Minibinder variants against a P27 family phage terminase small subunit

The binder covered a mostly helical surface of the phage terminase small subunit (P27 family, from Bacillota), where nonpolar side chains lay among lysines and arginines, along with an adjoining stretch of strand and loop. The binder itself had 75 residues in three helices. All structures were models, and effects on binding were predicted from their interfaces rather than measured.

Target sequence: MSENGKVTYKVPSWLDNMAKTEWKRVLPLIDHDTFSEVDLKALEAYCQAYAKWKRSETILMKKGYTFETPNGYVQQRPEVSIAKDAFASMQTIAKELGFTPASRIRMDKNRGEGNGRGDETDPEMEDMIVK

Starting binder sequence: DDEDAAEDERNLEEHIELLDEAEALLLRLPPSEAPEFVREYHQFLKARFLATSNAGRARAIERFRRYVREVAAAQ

This is the structural model for those sequences.
């Protein structure tokens, strides 16, 4: 249901509530000239990673980074690793979806250089990034 | 959406309250029992964060709460 050129996709019912919230926040902000129905799975994965990250970080803010065992030994909370992994996933998927300026510039170059009709050409394994 | 956010907040509060209860129990356990308790805590977190629904997250919380209560009753 597009209105004024915006593409609206229904939030997936299987996403948890926090992921649904991020979906609803982000979808209107996406450049719909470059985002299509095939990108929905990546958006779903981004929203799931966001929810996992936010939940684990919220727990860490309230409980701290460590807990104590009865022998006086201090252990790191597993939520630290969960938050790190979730944040890394968010960053990876955000780049794929063009949420960062650098990824948007790269996507525009691929569109303008390889195809005037959209992003159907898959550059497969080009090495455009300097090592 | 306000209802979704309120449910998420209740789930997080419940998780934190369970951790408070679990950690208080952990400090009272004989040291020989602590490794198994910590392993169950890690399993709870794995189940909690792999769940993709509030029902699944609630089941993970309830399973660990039952474990915590059973261990406490055995003391």
């Amino acid at each position: 249901m597009s209105e004024n050129g915006k593409v609206t996709y229904k939030v997936p019912s299987w996403l948890d509530n926090m992921a649904k919230t991020e979906w609803k926040r982000v979808l209107p902000l996406i450049d719909h000239d470059t985002f299509s129905e095939v990108d929905l799975k990546a958006l779903e994965a981004y929203c799931q990673a966001y929810a996992k990250w936010k939940r684990s970080e919220t727990i860490l803010m309230k409980k701290g980074y460590t807990f104590e065992t009865p022998n006086g030994y201090v252990q790191q909370r597993p939520e630290v690793s969960i938050a790190k992994d979730a944040f890394a996933s968010m960053q990876t998927i955000a780049k794929e979806l063009g949420f960062t300026p650098a990824s948007r510039i790269r996507m525009d170059k691929n569109r303008g250089e390889g195809n005037g009709r959209g992003d159907e050409t898959d550059p497969e394994m080009e090495d455009m990034i300097v090592k | 959406d306000d209802e979704d956010a309120a449910e998420d907040e209740r789930n997080l509060e419940e998780h934190i309250e369970l951790l408070d209860e679990a950690e208080a129990l952990l400090l009272r356990l004989p040291p020989s029992e602590a490794p198994e308790f910590v392993r169950e805590y890690h399993q709870f977190l794995k189940a909690r964060f792999l769940a993709t629904s509030n029902a699944g997250r609630a089941r993970a919380i309830e399973r660990f709460r039952r474990y915590v209560r059973e261990v406490a009753a055995a003391q």

At the start, binder helix 1 ran past target Asn17, Arg55, Ile59 and Lys63, and the following loop reached target Phe67 and Pro70. Helix 2 covered target Pro78, Glu79 and Ile82, while helix 3 made a salt bridge to target Asp16. Each candidate was made by mutating the reference, the best binder so far, and was compared with it.

L27K/H42N/F49L was predicted to leave binding about the same. Binder residue 27 lost its contact with target Glu68, and Asn42 only grazed target Pro78, where histidine had packed. Binder Leu49 kept target Lys52 and Ile82 but gave up Arg55 and Ser56. The lost contacts appeared dispensable in this combination, and the starting design remained the reference.

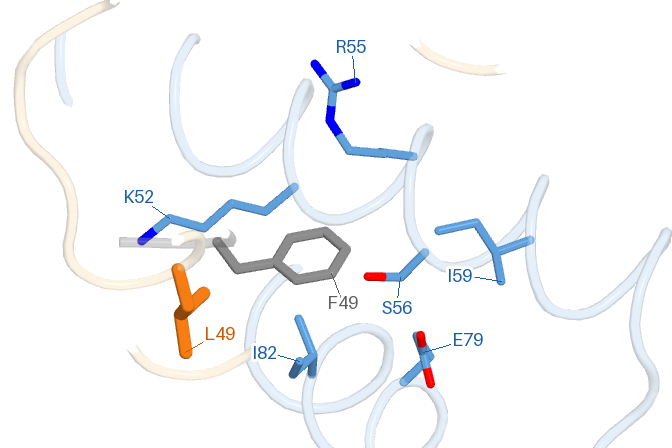
F49L beside target Lys52, Arg55, Ser56 and Ile82, with the old side chain in gray, the new one in orange and target residues in blue. The close-ups each come from a single predicted structure, whose polar contacts are dashed; the text goes by what most predictions agree on, which may be fewer bonds.

L50N was predicted to boost binding. Leu50, in binder helix 2, had made no steady target contact, whereas asparagine brushed target Lys52. Elsewhere, binder Leu27 gained packing against target Thr69. A polar amide may have suited the lysine's surroundings better, though such small contact changes explained little. The candidate became the reference.

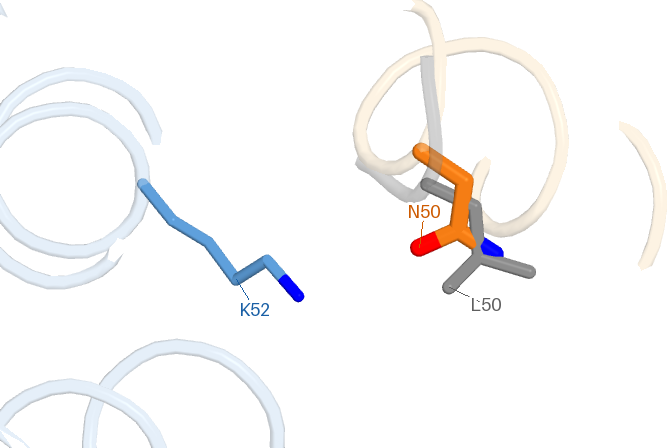
L50N beside target Lys52.

The combination L19G/E23A/L27V diminished predicted binding and was set aside. Binder Leu19 had rested against target Lys63, and binder Glu23 had paired with target Lys63 and Arg77. The mutant adopted a different pose, with Gly19 and Ala23 near target Trp53, while Val27 met target Tyr46, Ala94 and Phe99 in place of Glu68 and Thr69. Lost salt bridges or a helix loosened by glycine could have contributed, but neither effect was isolated.

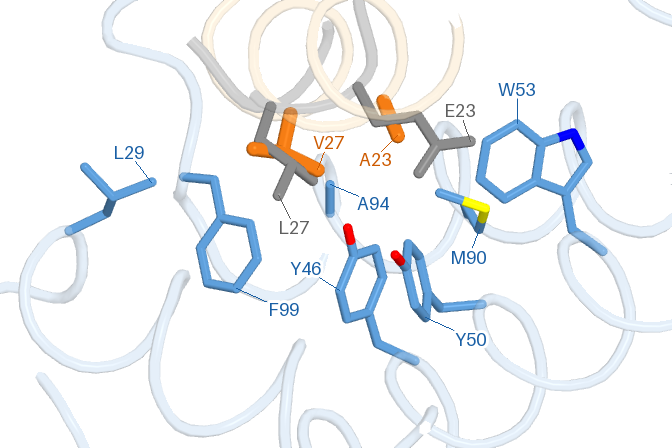
L27V and E23A near target Tyr46, Trp53, Ala94 and Phe99, with the old binder laid onto the new pose.

For L45V, the prediction was a large boost in binding. Leucine at this helix 2 position had touched target Pro78, Glu79 and Ile82, and valine kept only the first two. Since the shorter side chain did better with less contact, it may have let the helix sit more comfortably against the target. Val45 joined Asn50 in the reference.

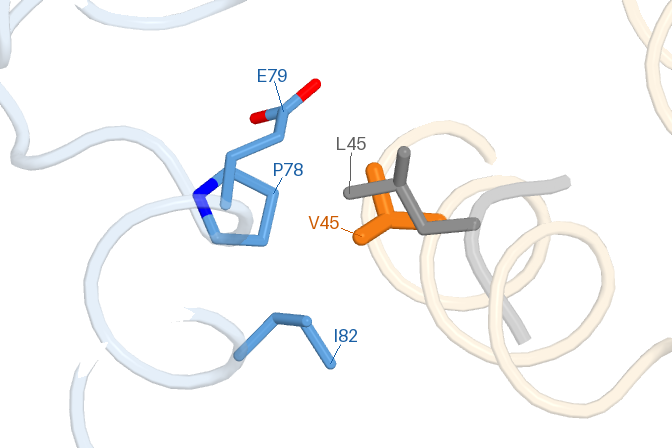
L45V against target Pro78, Glu79 and Ile82.

L19Y made little difference to predicted binding. In binder helix 1, leucine had lain against target Lys63, while tyrosine reached target Ile59 and Glu79 and hydrogen-bonded to the latter. Binder Val38 also picked up target Gln75. The new contacts apparently did no more than replace the old one, and the mutation was not kept.

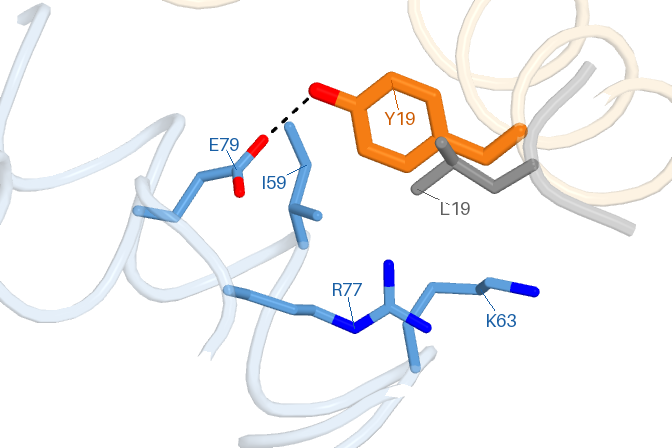
L19Y among target Ile59, Lys63, Arg77 and Glu79.

L12Q/L26W/N50E was predicted to diminish binding sharply. In the reference, binder Leu12 lay against target Arg55 and Thr58, binder Leu26 against target Phe67, Thr69 and Pro70, and binder Asn50 just reached target Lys52. The mutant could not be placed reliably, so its contacts were unknown and no single mutation could be blamed. It was dropped.

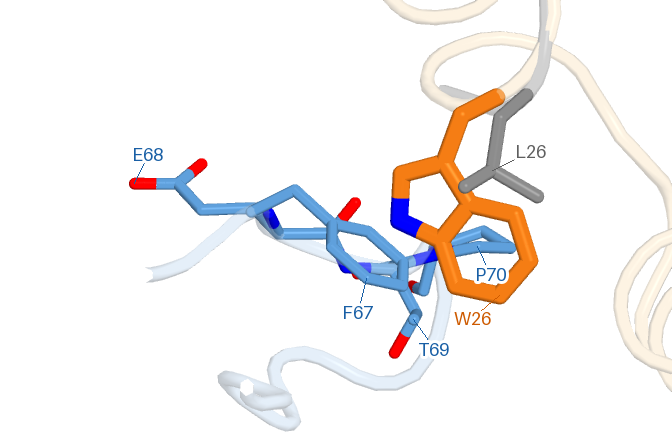
L26W near target Phe67, Thr69 and Pro70, with the variant laid onto the earlier design's pose.

L26Y alone also greatly diminished expected binding and was discarded. The binder's loop leucine had nestled against target Phe67, Thr69 and Pro70, but with tyrosine no dependable pose emerged. A large aromatic ring may have fitted poorly there, which would also agree with the candidate carrying tryptophan.

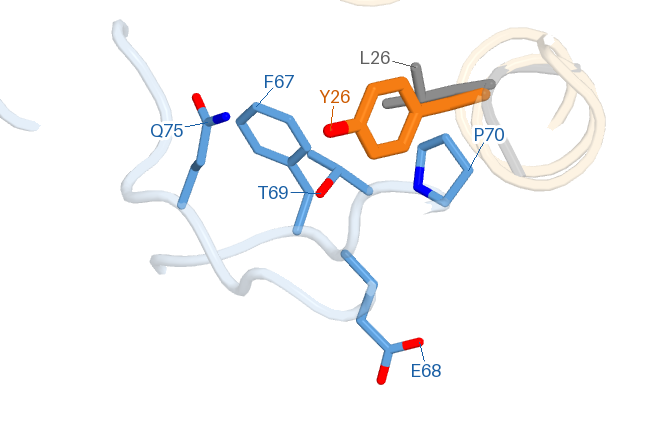
L26Y near target Phe67, Thr69, Pro70 and Gln75, superimposed on the earlier design's pose.

With L12V, predicted binding stayed roughly level. Leucine in binder helix 1 had contacted target Arg55 and Thr58, whereas valine only skimmed target Met61. The pose shifted, and binder Leu26 and Leu27 both lost target Thr69. The contacts did not explain why these losses cost so little. The reference kept Leu12.

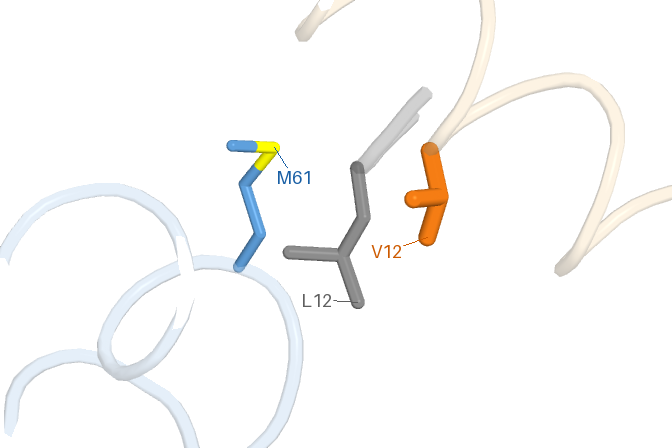
L12V near target Met61, with the old binder laid onto the new pose.

Y41Q likewise left computed binding essentially unchanged. Tyr41, in binder helix 2, had packed against target Phe67 and Pro78 and hydrogen-bonded to target Arg77. Glutamine made only glancing contact with Phe67 and Arg77, suggesting that the ring mattered less than its contacts implied. The mutation was not carried forward.

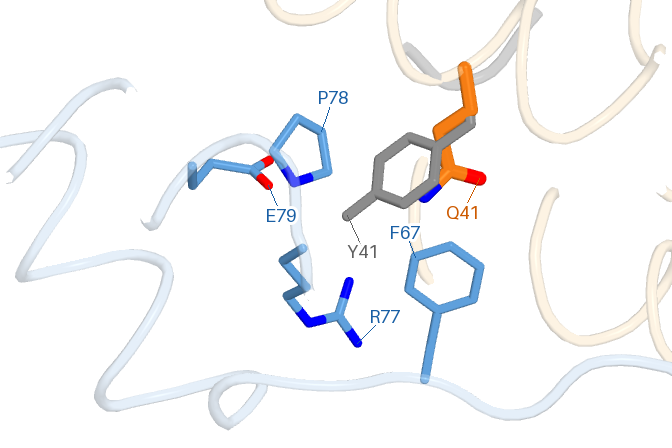
Y41Q beside target Phe67, Arg77, Pro78 and Glu79.

Binding was predicted to diminish steeply with I16Y/H42L/F49N. Binder Ile16 had contacted target Ile59, Lys62 and Lys63, and binder His42 had touched target Pro78. Binder Phe49 had spanned target Lys52, Arg55, Ser56, Ile59, Glu79 and Ile82. The mutant had no trustworthy pose and was rejected. Replacing that broad nonpolar ring with a small amide was a plausible cause, but the other two mutations could equally have contributed.

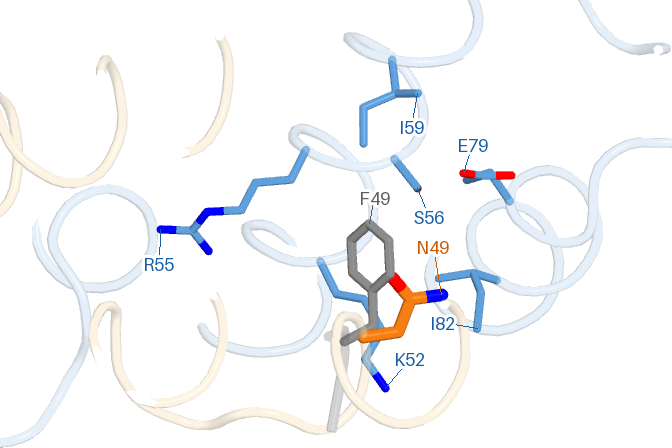
F49N near target Lys52, Arg55, Ile59 and Ile82, overlaid on the earlier design's pose.

V45H was predicted to diminish binding by a wide margin. Binder Val45 had sat against target Pro78 and Glu79, while histidine gave no reliable placement. Its larger, polar ring may have been too much for a close-fitting site, and valine was retained.

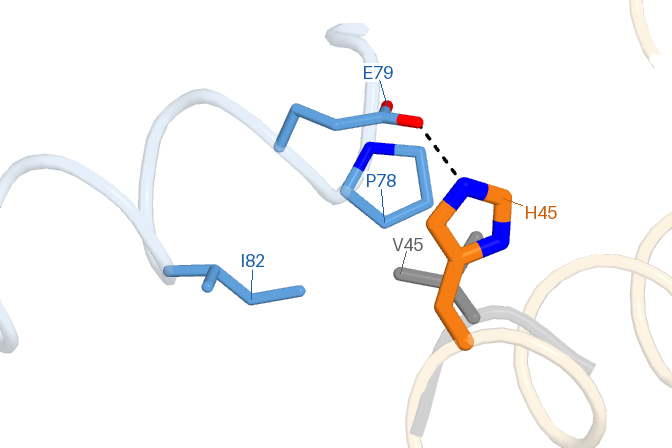
V45H near target Pro78, Glu79 and Ile82, with the variant laid onto the earlier design's pose.

At the same position, V45W also strongly diminished modelled binding. Tryptophan kept target Pro78 and Glu79, added Ile59 and Ile82, and hydrogen-bonded to Glu79. However, binder Leu27 lost target Thr69, and binder Phe49 lost target Ser56. Bulk here probably disturbed the surrounding fit, consistent with valine outranking leucine, histidine and tryptophan. The reference stood.

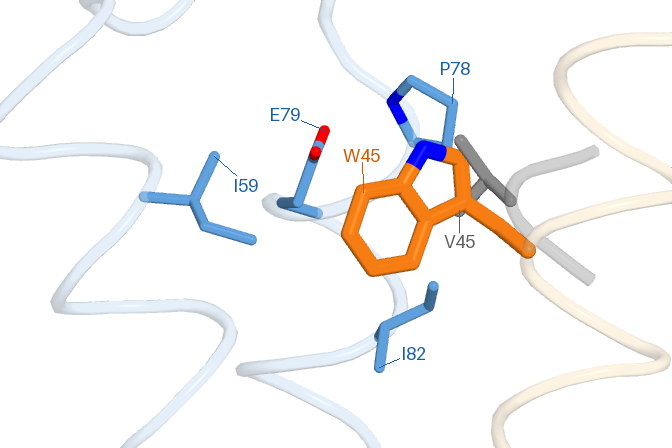
V45W against target Ile59, Pro78, Glu79 and Ile82.

L27Q was expected to diminish binding and was not adopted. This binder loop residue exchanged packing against target Glu68 and Thr69 for a hydrogen bond to the Glu68 backbone. The bond may not have repaid the cost of removing water from the amide. Lost packing alone was an incomplete explanation, because Lys27 had made no steady contact in an earlier neutral combination.

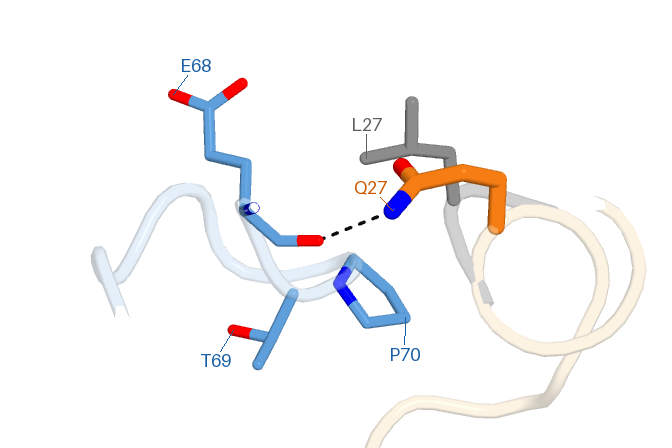
L27Q beside target Glu68, Thr69 and Pro70.

A5V/E23D/L26P brought a predicted boost in binding. In binder helix 1, Val5 reached target Asn17 where alanine had made no steady contact, and the shorter Asp23 preserved the salt bridges to target Lys63 and Arg77. Binder Pro26 gave up target Phe67, Thr69 and Pro70, and binder Leu27 left target Glu68 and Thr69. In exchange, binder His15, Leu29 and Ala34 gained target Glu79, Pro70 and Asn71, respectively. Proline may have reshaped the loop, but its share of the benefit was unknown. All three mutations entered the reference.

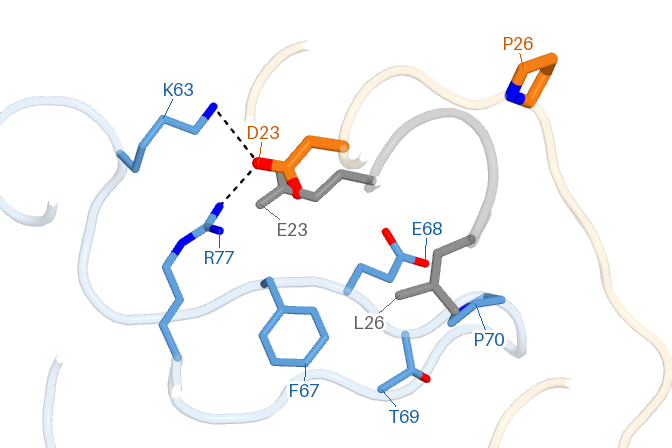
E23D and L26P near target Lys63, Phe67, Thr69, Pro70 and Arg77.

D20S had no appreciable effect on predicted binding. A salt bridge from binder helix 1 to target Lys63 became a hydrogen bond, which perhaps sufficed because binder Asp23 also paired with that lysine. The reference retained Asp20.

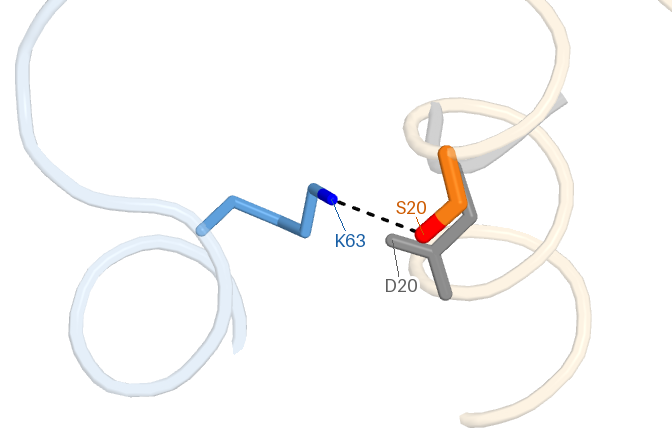
D20S beside target Lys63.

D23Q/R48E/F49W was predicted to diminish binding severely and was not kept. Binder Gln23 made only a hydrogen bond to target Lys63, in place of salt bridges to Lys63 and Arg77. Binder Glu48 turned a like-charge approach to target Arg55 into a salt bridge, but binder Asp8 lost its own bridge to that arginine. Binder Trp49 kept target Lys52 and Ile82, adding Ala86 and a backbone hydrogen bond with Lys52, while losing Arg55, Ser56 and Ile59. New links from binder Asp8 to the target Asn17 backbone and from binder Arg28 to target Glu68 evidently did not compensate. The three mutations' effects could not be separated.

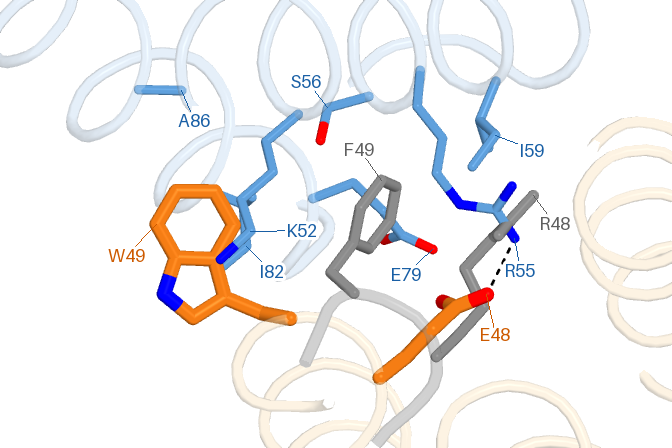
F49W and R48E near target Lys52, Arg55, Ile59, Ile82 and Ala86.

The best design overall carried A5V/E23D/L26P/L45V/L50N. It was predicted to bind far better than the start, and its interface was modelled with confidence.

Final binder sequence: DDEDVAEDERNLEEHIELLDEADALPLRLPPSEAPEFVREYHQFVKARFNATSNAGRARAIERFRRYVREVAAAQ

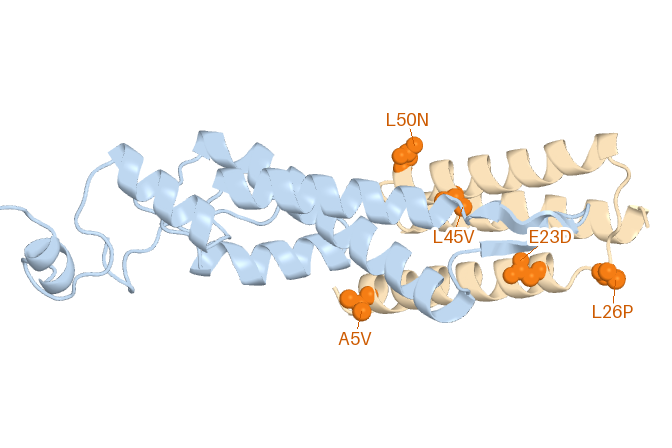
The whole final complex, with the target in pale blue, the binder in pale orange and the side chains of A5V/E23D/L26P/L45V/L50N as orange spheres.

For this target, the predictions most clearly favored a compact nonpolar residue, valine, at binder position 45 against target Pro78 and Glu79. They also preferred asparagine to leucine at binder position 50, near target Lys52. The best designs kept an acid at binder position 23 for target Lys63 and Arg77, with nonpolar residues at binder positions 16 and 49 around target Ile59, although these positions were changed only in combinations. Binder Val5 and Pro26 were favored as a set with Asp23, while binder positions 12, 19, 20 and 41 each tolerated a substitution. The predictions argued against rings at binder position 45, large aromatics at 26 and glutamine at 27, and they rewarded side chains that seemed to fit over those that merely touched more of the target.